Mutating a minibinder against Csa5

The target is the type I-A CRISPR-associated protein Csa5 from a Candidatus Bathyarchaeota archaeon.

Target sequence: MSKLYDLFSNPAVESFGRALRYALMTCEDYASLIELEYVETPVEFAESLKKFIRRYDACARRYERETGQRSYRPNEAELDELVRLTEEYKVRTVCSALIAHALVRPAKEE

Starting binder sequence: MKKKRNWSPKEEKERRRMLSRLLEVIEFYKSIASEDGDEEMLEVLREFEELLLENPNTVSIEEIKEIHIDVFKEVLKLSRR

Backbone model:
Amino acid sequence: MSKLYDLFSNPAVESFGRALRYALMTCEDYASLIELEYVETPVEFAESLKKFIRRYDACARRYERETGQRSYRPNEAELDELVRLTEEYKVRTVCSALIAHALVRPAKEE
Amino acid sequence: MKKKRNWSPKEEKERRRMLSRLLEVIEFYKSIASEDGDEEMLEVLREFEELLLENPNTVSIEEIKEIHIDVFKEVLKLSRR
């Protein structure tokens, strides 16, 4: 009960979950979600997130131009925190929390 | 030509891993939909589950990925309503 709820309230999970949702809504980036679902190790997880960050800037800039709203951009400190979480929780659990945050539990959806 | 798929043992292991993962993902979202009382999402998720279970020995890695994307698309669509 408490461990999954701890993940949902973690600021890095919220940050990357929001970014994943923005990429879905503006660039239809389902590839990042699929990649995350099939990683098995913390190394694969970190590499998948780094790829996402490199692609995300274009989606975020487009979102800002089209909606007039600020987008959130994840950073390296938040990536490092997510990787550290995979040492305490299973990688699968961290991935499920991120993807669920992106799909069904958006932070501050108006 | 309806024949058993001749995937290598390594490909078959990966296929089974991916199939098992997708079924876990579907079950995870079914539990969320059930807790929320979202019968429409439950029905859609059951349809995906049935598709996979009718063809567990013949669905390819590429088909599993396509279905996974479709699952996410439907979950996102229904969560917005």

All structures and binding outcomes here are predictions, with no laboratory measurements behind them.

Problem 1. The starting binder is the first baseline. Its E24 (helix 1) forms a salt bridge with target R92, and its F72 (helix 3) sits among target Y30, L33, I34, E37, I99 and L103. What does E24R/F72M do?

Solution. Predicted binding is weaker, so the baseline stays. R24 puts a positive charge beside target R92, and M72 loses target E37 and I99. Repulsion and reduced packing may both contribute.

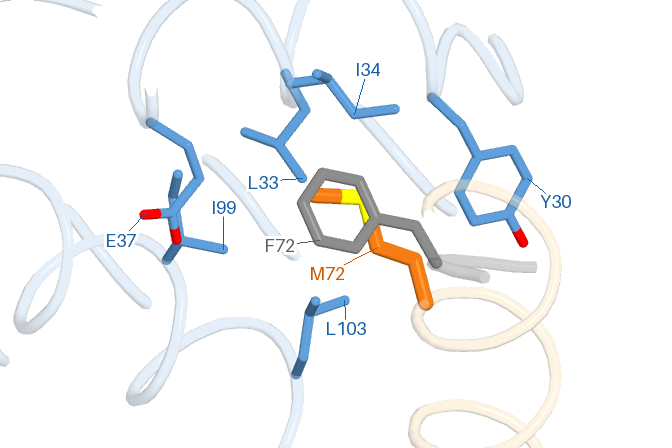
F72M, old side chain gray and new orange, with target Y30, L33, I34, E37, I99 and L103 in blue. Dashes in these pictures mark polar contacts in a single prediction; the text follows the consensus of the predictions, so the two can differ.

Problem 2. In binder helix 1, M18 touches target Y38, while R21 forms a salt bridge with target E37 and lies against Y38 and R92. How does M18L/R21Y fare?

Solution. The predicted loss is large, and both mutations are dropped. The binder cannot be placed reliably, perhaps because tyrosine cannot replace arginine's charge pairing.

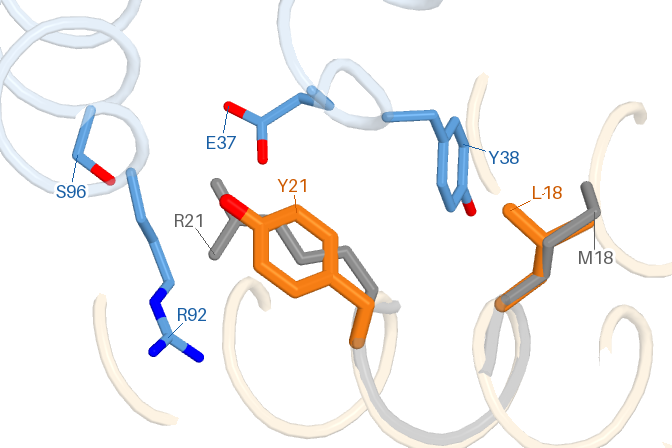
M18L/R21Y overlaid on the baseline pose, with target E37, Y38 and R92.

Problem 3. Binder F72 occupies the mostly nonpolar patch around target L33 and I34. What happens with F72L alone?

Solution. Predicted binding is essentially unchanged, and F72 stays. Leucine keeps target Y30, L33, I34 and L103, suggesting that a ring is not essential. Methionine keeps the same partners, which casts suspicion on E24R in round 1.

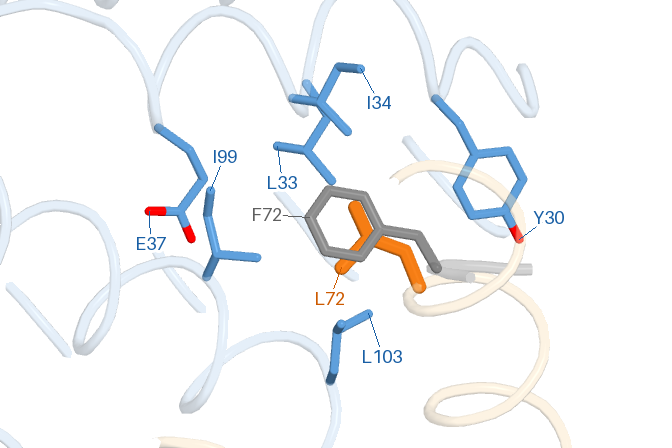
F72L among target Y30, L33, I34, E37, I99 and L103.

Problem 4. Binder K73, in helix 3, rests against target Y30. What follows from K73S?

Solution. Predicted binding is sharply reduced, so K73 stays. No dependable pose emerges. Serine is probably too short to cover the target's ring as lysine's long hydrocarbon stem can.

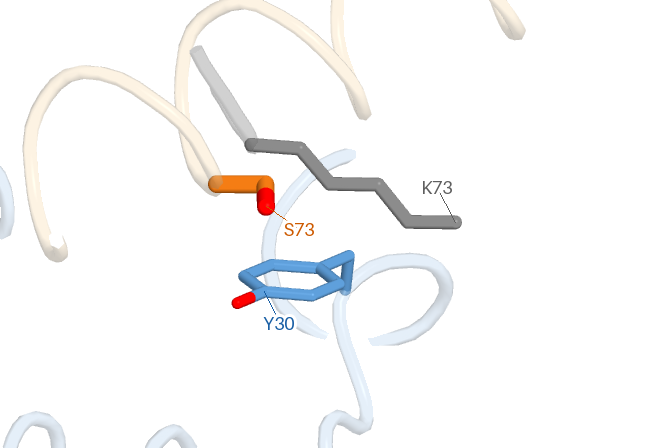
K73S beside target Y30.

Problem 5. In binder helix 1, E24 pairs with target R92, while Y29 touches target A100, L103 and V104 and hydrogen-bonds to the A100 backbone. What does E24F/Y29V do?

Solution. The modelled interface deteriorates, and the pair is discarded. F24 trades the salt bridge for contact with target T93 and S96, and V29 reaches only A100. The new packing apparently fails to repay these losses.

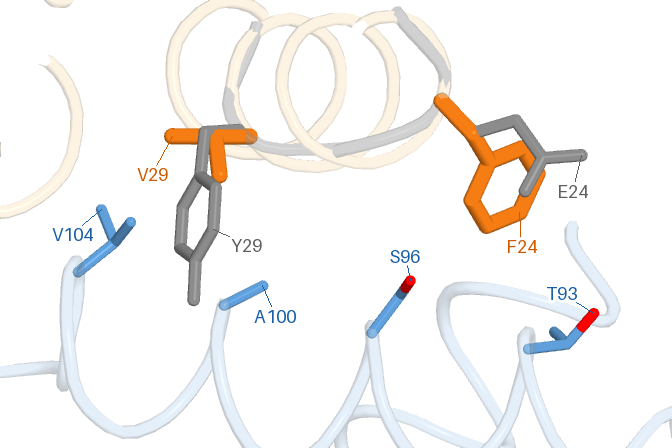
E24F/Y29V with target T93, S96, A100 and V104, the old binder overlaid on the new pose.

Problem 6. Binder M18 touches target Y38, and Y29 the patch around target A100. In helix 3, H68 meets target I34, E37 and Y38, and S79 hydrogen-bonds to the target L103 backbone. What about M18Y/Y29F/H68D/S79V?

Solution. This set is expected to hurt badly and is dropped. Its placement is uncertain. D68 might repel target E37, and V79 has no hydroxyl to bond with, but no single mutation can be blamed.

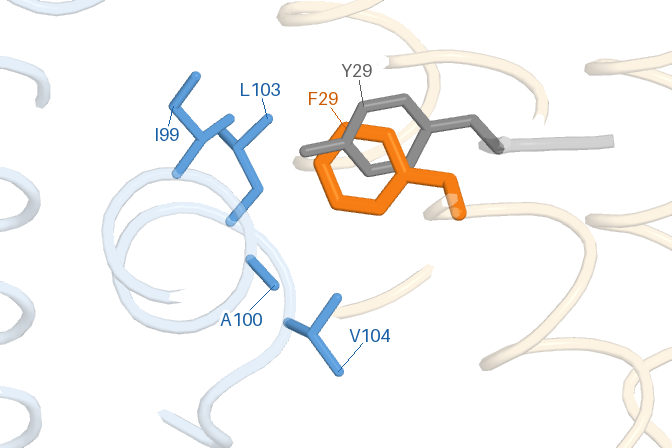
Y29F near target I99, A100, L103 and V104.

Problem 7. Binder M18 and H68 both touch target Y38, S79 bonds to target L103, and loop residue P56 has no lasting target contact. How does M18L/P56R/H68R/S79A compare?

Solution. Predicted binding is much weaker, and the baseline stands. Without a trustworthy pose, contacts cannot explain why, though losing the hydrogen bonds of H68 and S79 may matter.

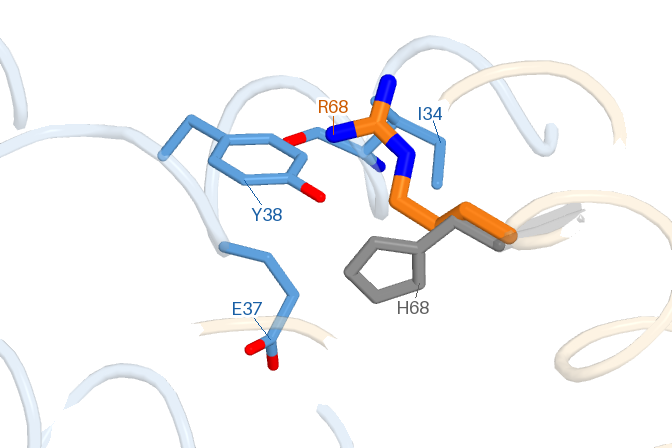
H68R overlaid on the baseline pose, with target I34, E37 and Y38.

Problem 8. Binder R21 and E24 form salt bridges with target E37 and R92 respectively, while H68 and F72 both touch target I34 and E37. What does R21M/E24D/H68M/F72M bring?

Solution. It brings a large predicted loss and is not kept. The binder finds no clear position. Methionines replace polar partners of target E37, possibly leaving that charge poorly satisfied.

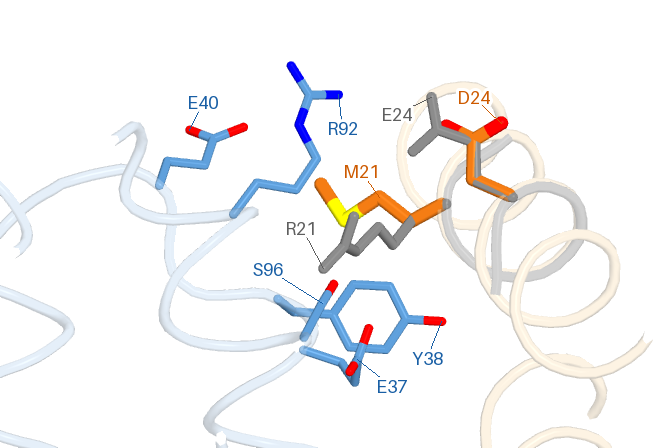
R21M/E24D overlaid on the baseline pose, with target E37, Y38 and R92.

Problem 9. In binder helix 1, E24 pairs with target R92 and V25 grazes target E37. In helix 3, I69 and F72 cover target Y30 and I34. What happens with E24D/V25A/I69E/F72H?

Solution. The modelled interface deteriorates severely, so nothing carries forward. The shorter D24 loses the salt bridge, E69 lies against target Y30 and I34, and H72 bonds to target E37 but loses Y30 and I99. Polar groups probably suit this greasy patch poorly.

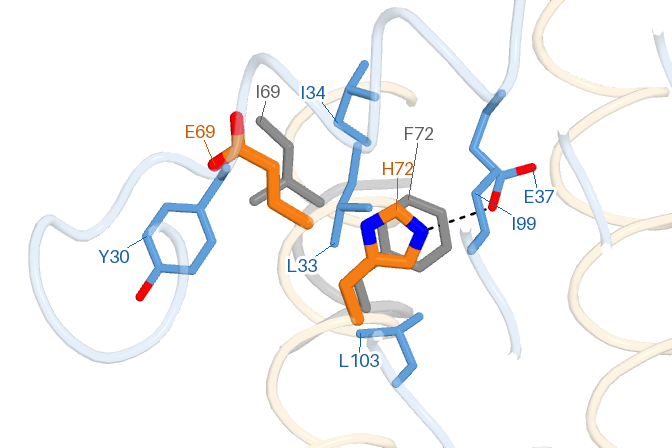
I69E/F72H with target Y30, L33, I34, E37, I99 and L103.

Problem 10. Binder V25 lightly brushes target E37, and Y29 spans target A100, L103 and V104. How does V25L/Y29N fare?

Solution. Predicted binding is greatly reduced, and the pair is dropped. No pose is dependable, but small, polar asparagine seems a poor cover for those nonpolar target residues.

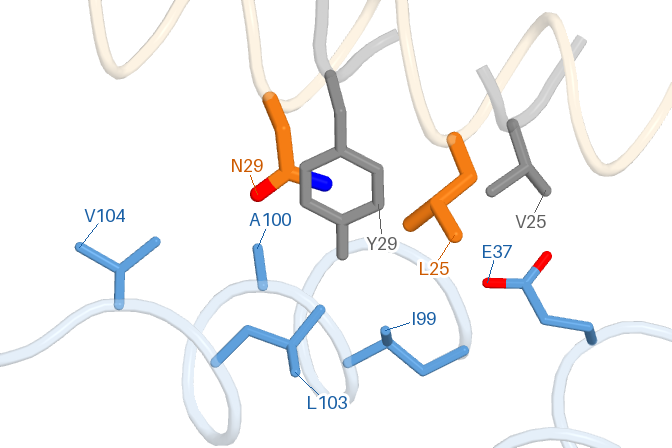
V25L/Y29N near target E37, A100, L103 and V104.

Problem 11. Binder Y29 lays its ring on that same patch and hydrogen-bonds to the target A100 backbone. What does Y29F do alone?

Solution. Predicted binding is stronger, and Y29F enters the baseline. F29 touches target L103 and V104 without the hydrogen bond, and binder R17 and M18 lose their bonds to target Y38. Burying the hydroxyl may cost more than its bond returns. The loss in round 6 therefore probably involves the accompanying mutations.

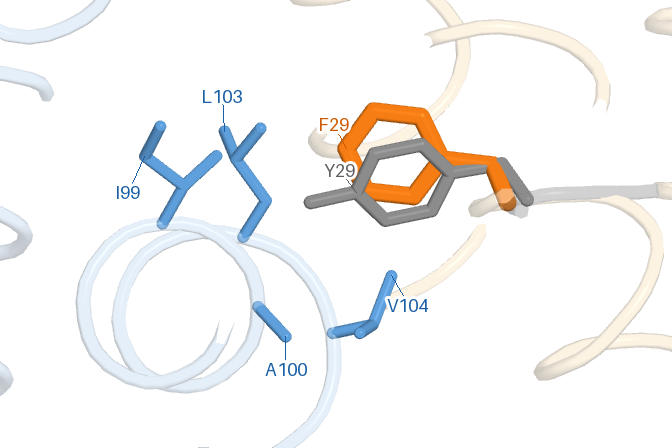
Y29F with target I99, A100, L103 and V104.

Problem 12. In this baseline, binder F28 (helix 1) touches target L4, S96 and A100, and I69 touches target Y30 and I34. What follows from F28M/I69L?

Solution. The modelled interface improves, and both mutations are kept. M28 retains the same partners, while L69 touches only target Y30. Elsewhere, binder H68 and R17 gain hydrogen bonds to target E37 and the Y38 backbone respectively, and binder E35 reaches target Y5. Flexible methionine may let the helices settle better, though neither mutation is tested alone.

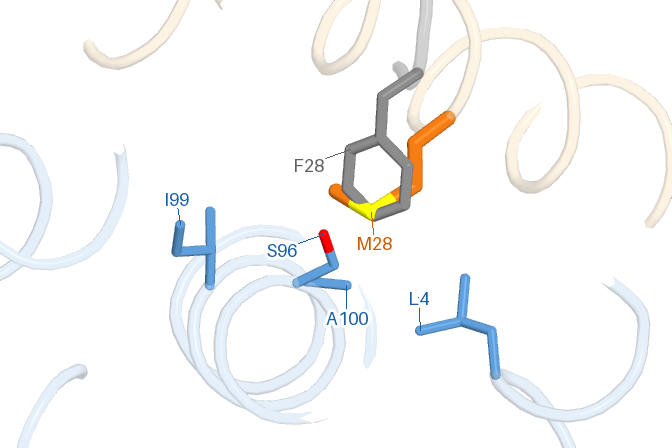
F28M beside target L4, S96, I99 and A100.

Problem 13. Binder S20 and S31 (helix 1) lack stable target contacts. F29 touches target L103 and V104, and L76 (helix 3) meets target L24, M25 and L103. What does S20E/F29Y/S31E/L76V do?

Solution. A large predicted loss leaves the baseline in place. E20 remains unengaged, E31 skims target S2, and Y29 touches target A100 and L103. V76 only grazes target Y30 and L103. The restored hydroxyl and the shorter side chain at 76 are plausible causes.

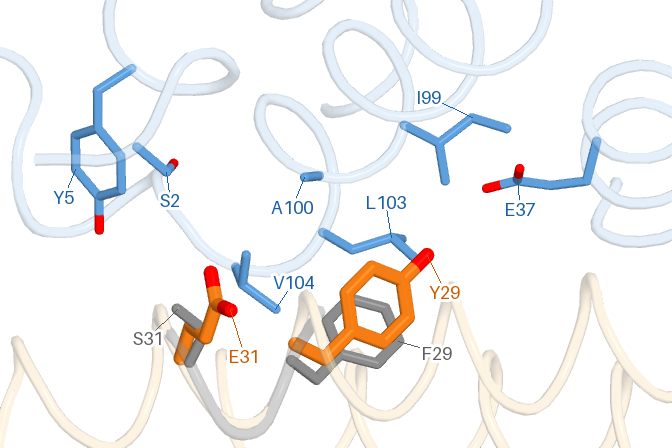
F29Y/S31E with target S2, Y5, A100, L103 and V104.

Problem 14. Binder E47 and E50, in helix 2, make no persistent contact with the target. What comes of reversing their charges with E47R/E50R?

Solution. Predicted binding is about the same, and the pair is not adopted. Neither arginine engages the target, which likely explains the indifference.

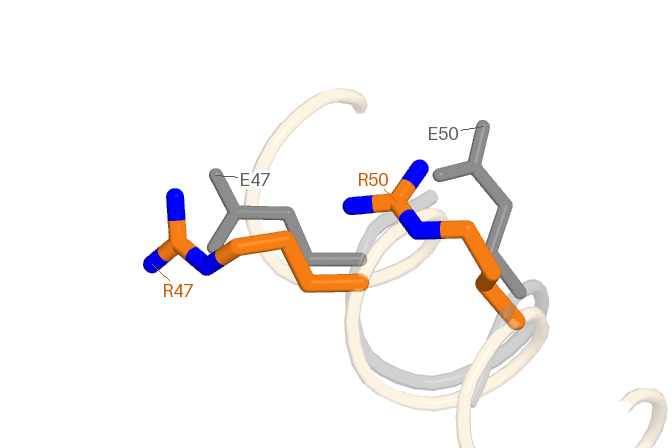
E47R/E50R, with no target residue near enough to draw.

Problem 15. In binder helix 3, F72 fills the patch around target L33 and I34, and R80 touches target M25. How does F72Y/R80Y compare?

Solution. Predicted binding is far weaker, and both are dropped. Y72 hydrogen-bonds to target E37, while binder H68 loses its own bond there. Y80 leaves target M25 for R21 and R105. The hydroxyl at 72 may compete with H68, but its effect cannot be separated from that of R80Y.

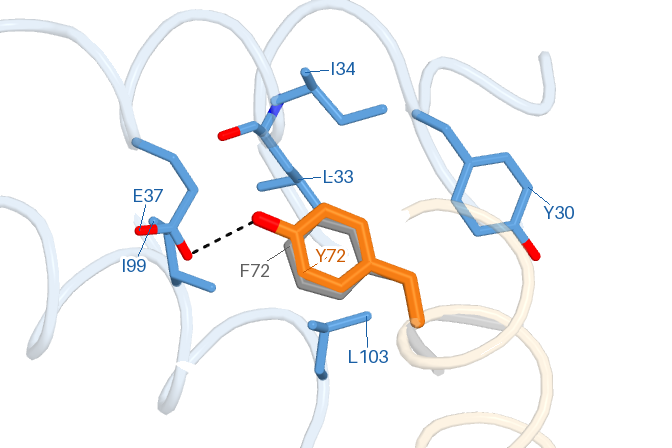
F72Y among target Y30, L33, I34, E37, I99 and L103.

Problem 16. Binder E24 now has no regular partner, V25 touches target E37, L69 touches target Y30, and S79 hydrogen-bonds to target R21 and the L103 backbone. What about E24D/V25L/L69E/S79A?

Solution. The combination is expected to hurt greatly and is discarded. D24 stays unengaged, L25 and E69 keep the same neighbours, and A79 touches target V104 without serine's bonds. Losing those bonds and placing a charge against target Y30 may both be costly.

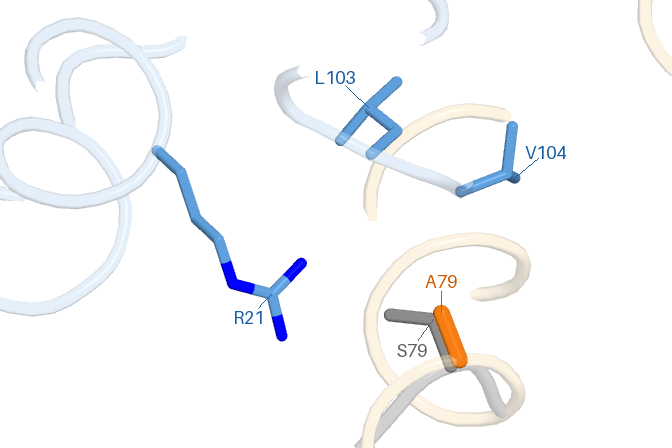
S79A near target R21, L103 and V104.

Problem 17. Binder E35 (helix 1) lies against target Y5, and K73 against target Y30, while S31 and E47 have no consistent partners. What does S31K/E35I/E47R/K73R do?

Solution. Predicted binding is improved, and the whole set joins the baseline. K31 reaches target M1, I35 and R73 keep their tyrosine partners, and R47 stays unengaged. Binder I32 also gains target Y5, and L69 gains target I34. Isoleucine plausibly suits an aromatic neighbour better than glutamate does, though the credit belongs to the set.

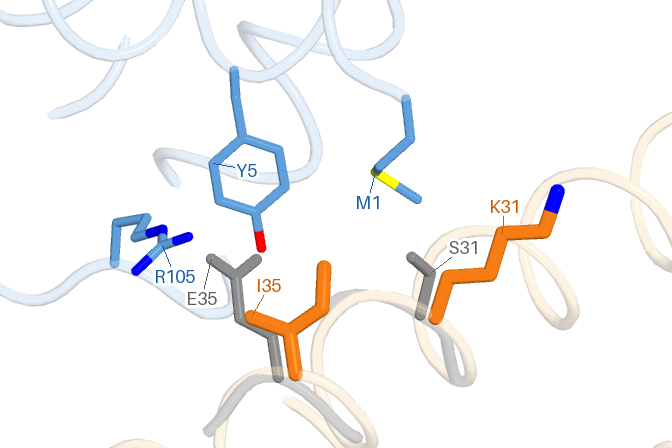
S31K/E35I with target M1, Y5 and R105.

Problem 18. Binder M41 (helix 2) grazes target V104, H68 bonds to target E37, R73 covers target Y30, and L76 touches target L24 and L103. What follows from M41Y/H68N/R73F/L76F?

Solution. The predicted loss is steep, and the baseline holds. No reliable pose shows why. The new rings may crowd the interface, or asparagine may substitute poorly for histidine.

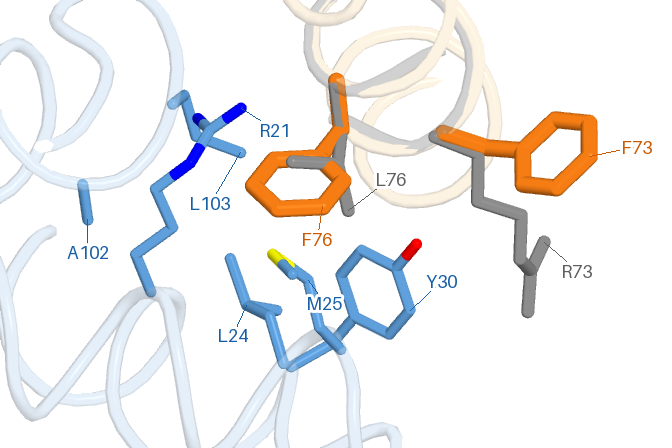
R73F/L76F overlaid on the baseline pose, with target L24, M25, Y30 and L103.

Problem 19. Binder I32 (helix 1) touches target Y5 and V104, M41 brushes target V104, R73 meets target Y30, and L76 meets target L24 and L103. How does I32W/M41L/R73V/L76K fare?

Solution. Predicted binding is much weaker, and the set is dropped. The binder's position is unresolved. Tryptophan's bulk, valine's short reach and lysine's charge among target leucines are all possible causes.

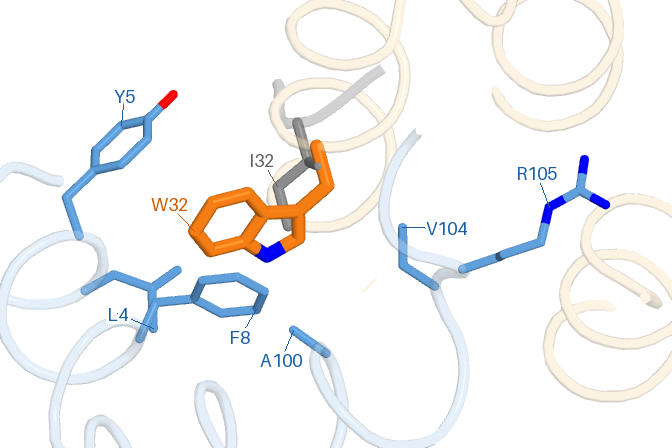
I32W near target L4, Y5, F8, A100 and V104.

The best design comes from round 17 and carries F28M/Y29F/S31K/E35I/E47R/I69L/K73R. Its predicted binding is far stronger than the starting binder's, and its interface is modelled with confidence.

Final binder sequence: MKKKRNWSPKEEKERRRMLSRLLEVIEMFKKIASIDGDEEMLEVLRRFEELLLENPNTVSIEEIKEIHLDVFREVLKLSRR

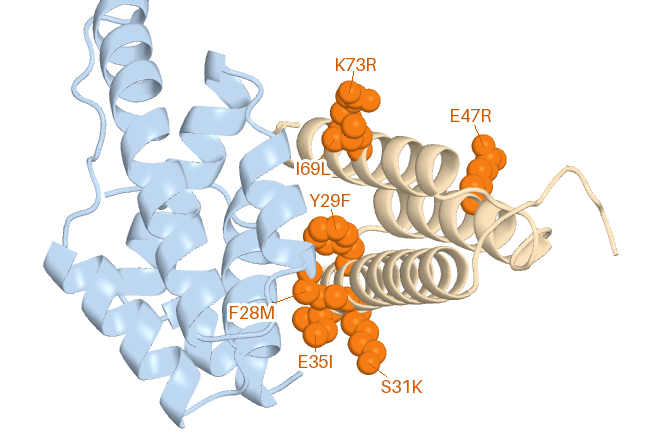
The final complex, with the target pale blue, the binder pale orange and the mutated side chains as orange spheres.

The predictions favor a binder that covers the target's nonpolar surface with helices 1 and 3. On helix 1, that means M28 against target L4 and A100, F29 against target L103 and V104, and I32 and I35 against target Y5. Only the preference for phenylalanine over tyrosine at 29 is isolated as a gain. On helix 3, they favor hydrophobic residues at 69, 72 and 76, facing target Y30, I34 and L103, with leucine tolerated at 72. Position 73 appears to need a long side chain, lysine or arginine, over target Y30.

Around this core, the favored designs keep polar partners: binder R21 and H68 for target E37, R17 for target E40, and S79 for the target L103 backbone. Charge reversal at binder 47 and 50 makes little predicted difference. The predictions argue against serine at 73 and, less certainly because the mutations come in groups, against small residues at 29, polar groups at 69 or 72, and replacing binder R21, H68, L76 or S79.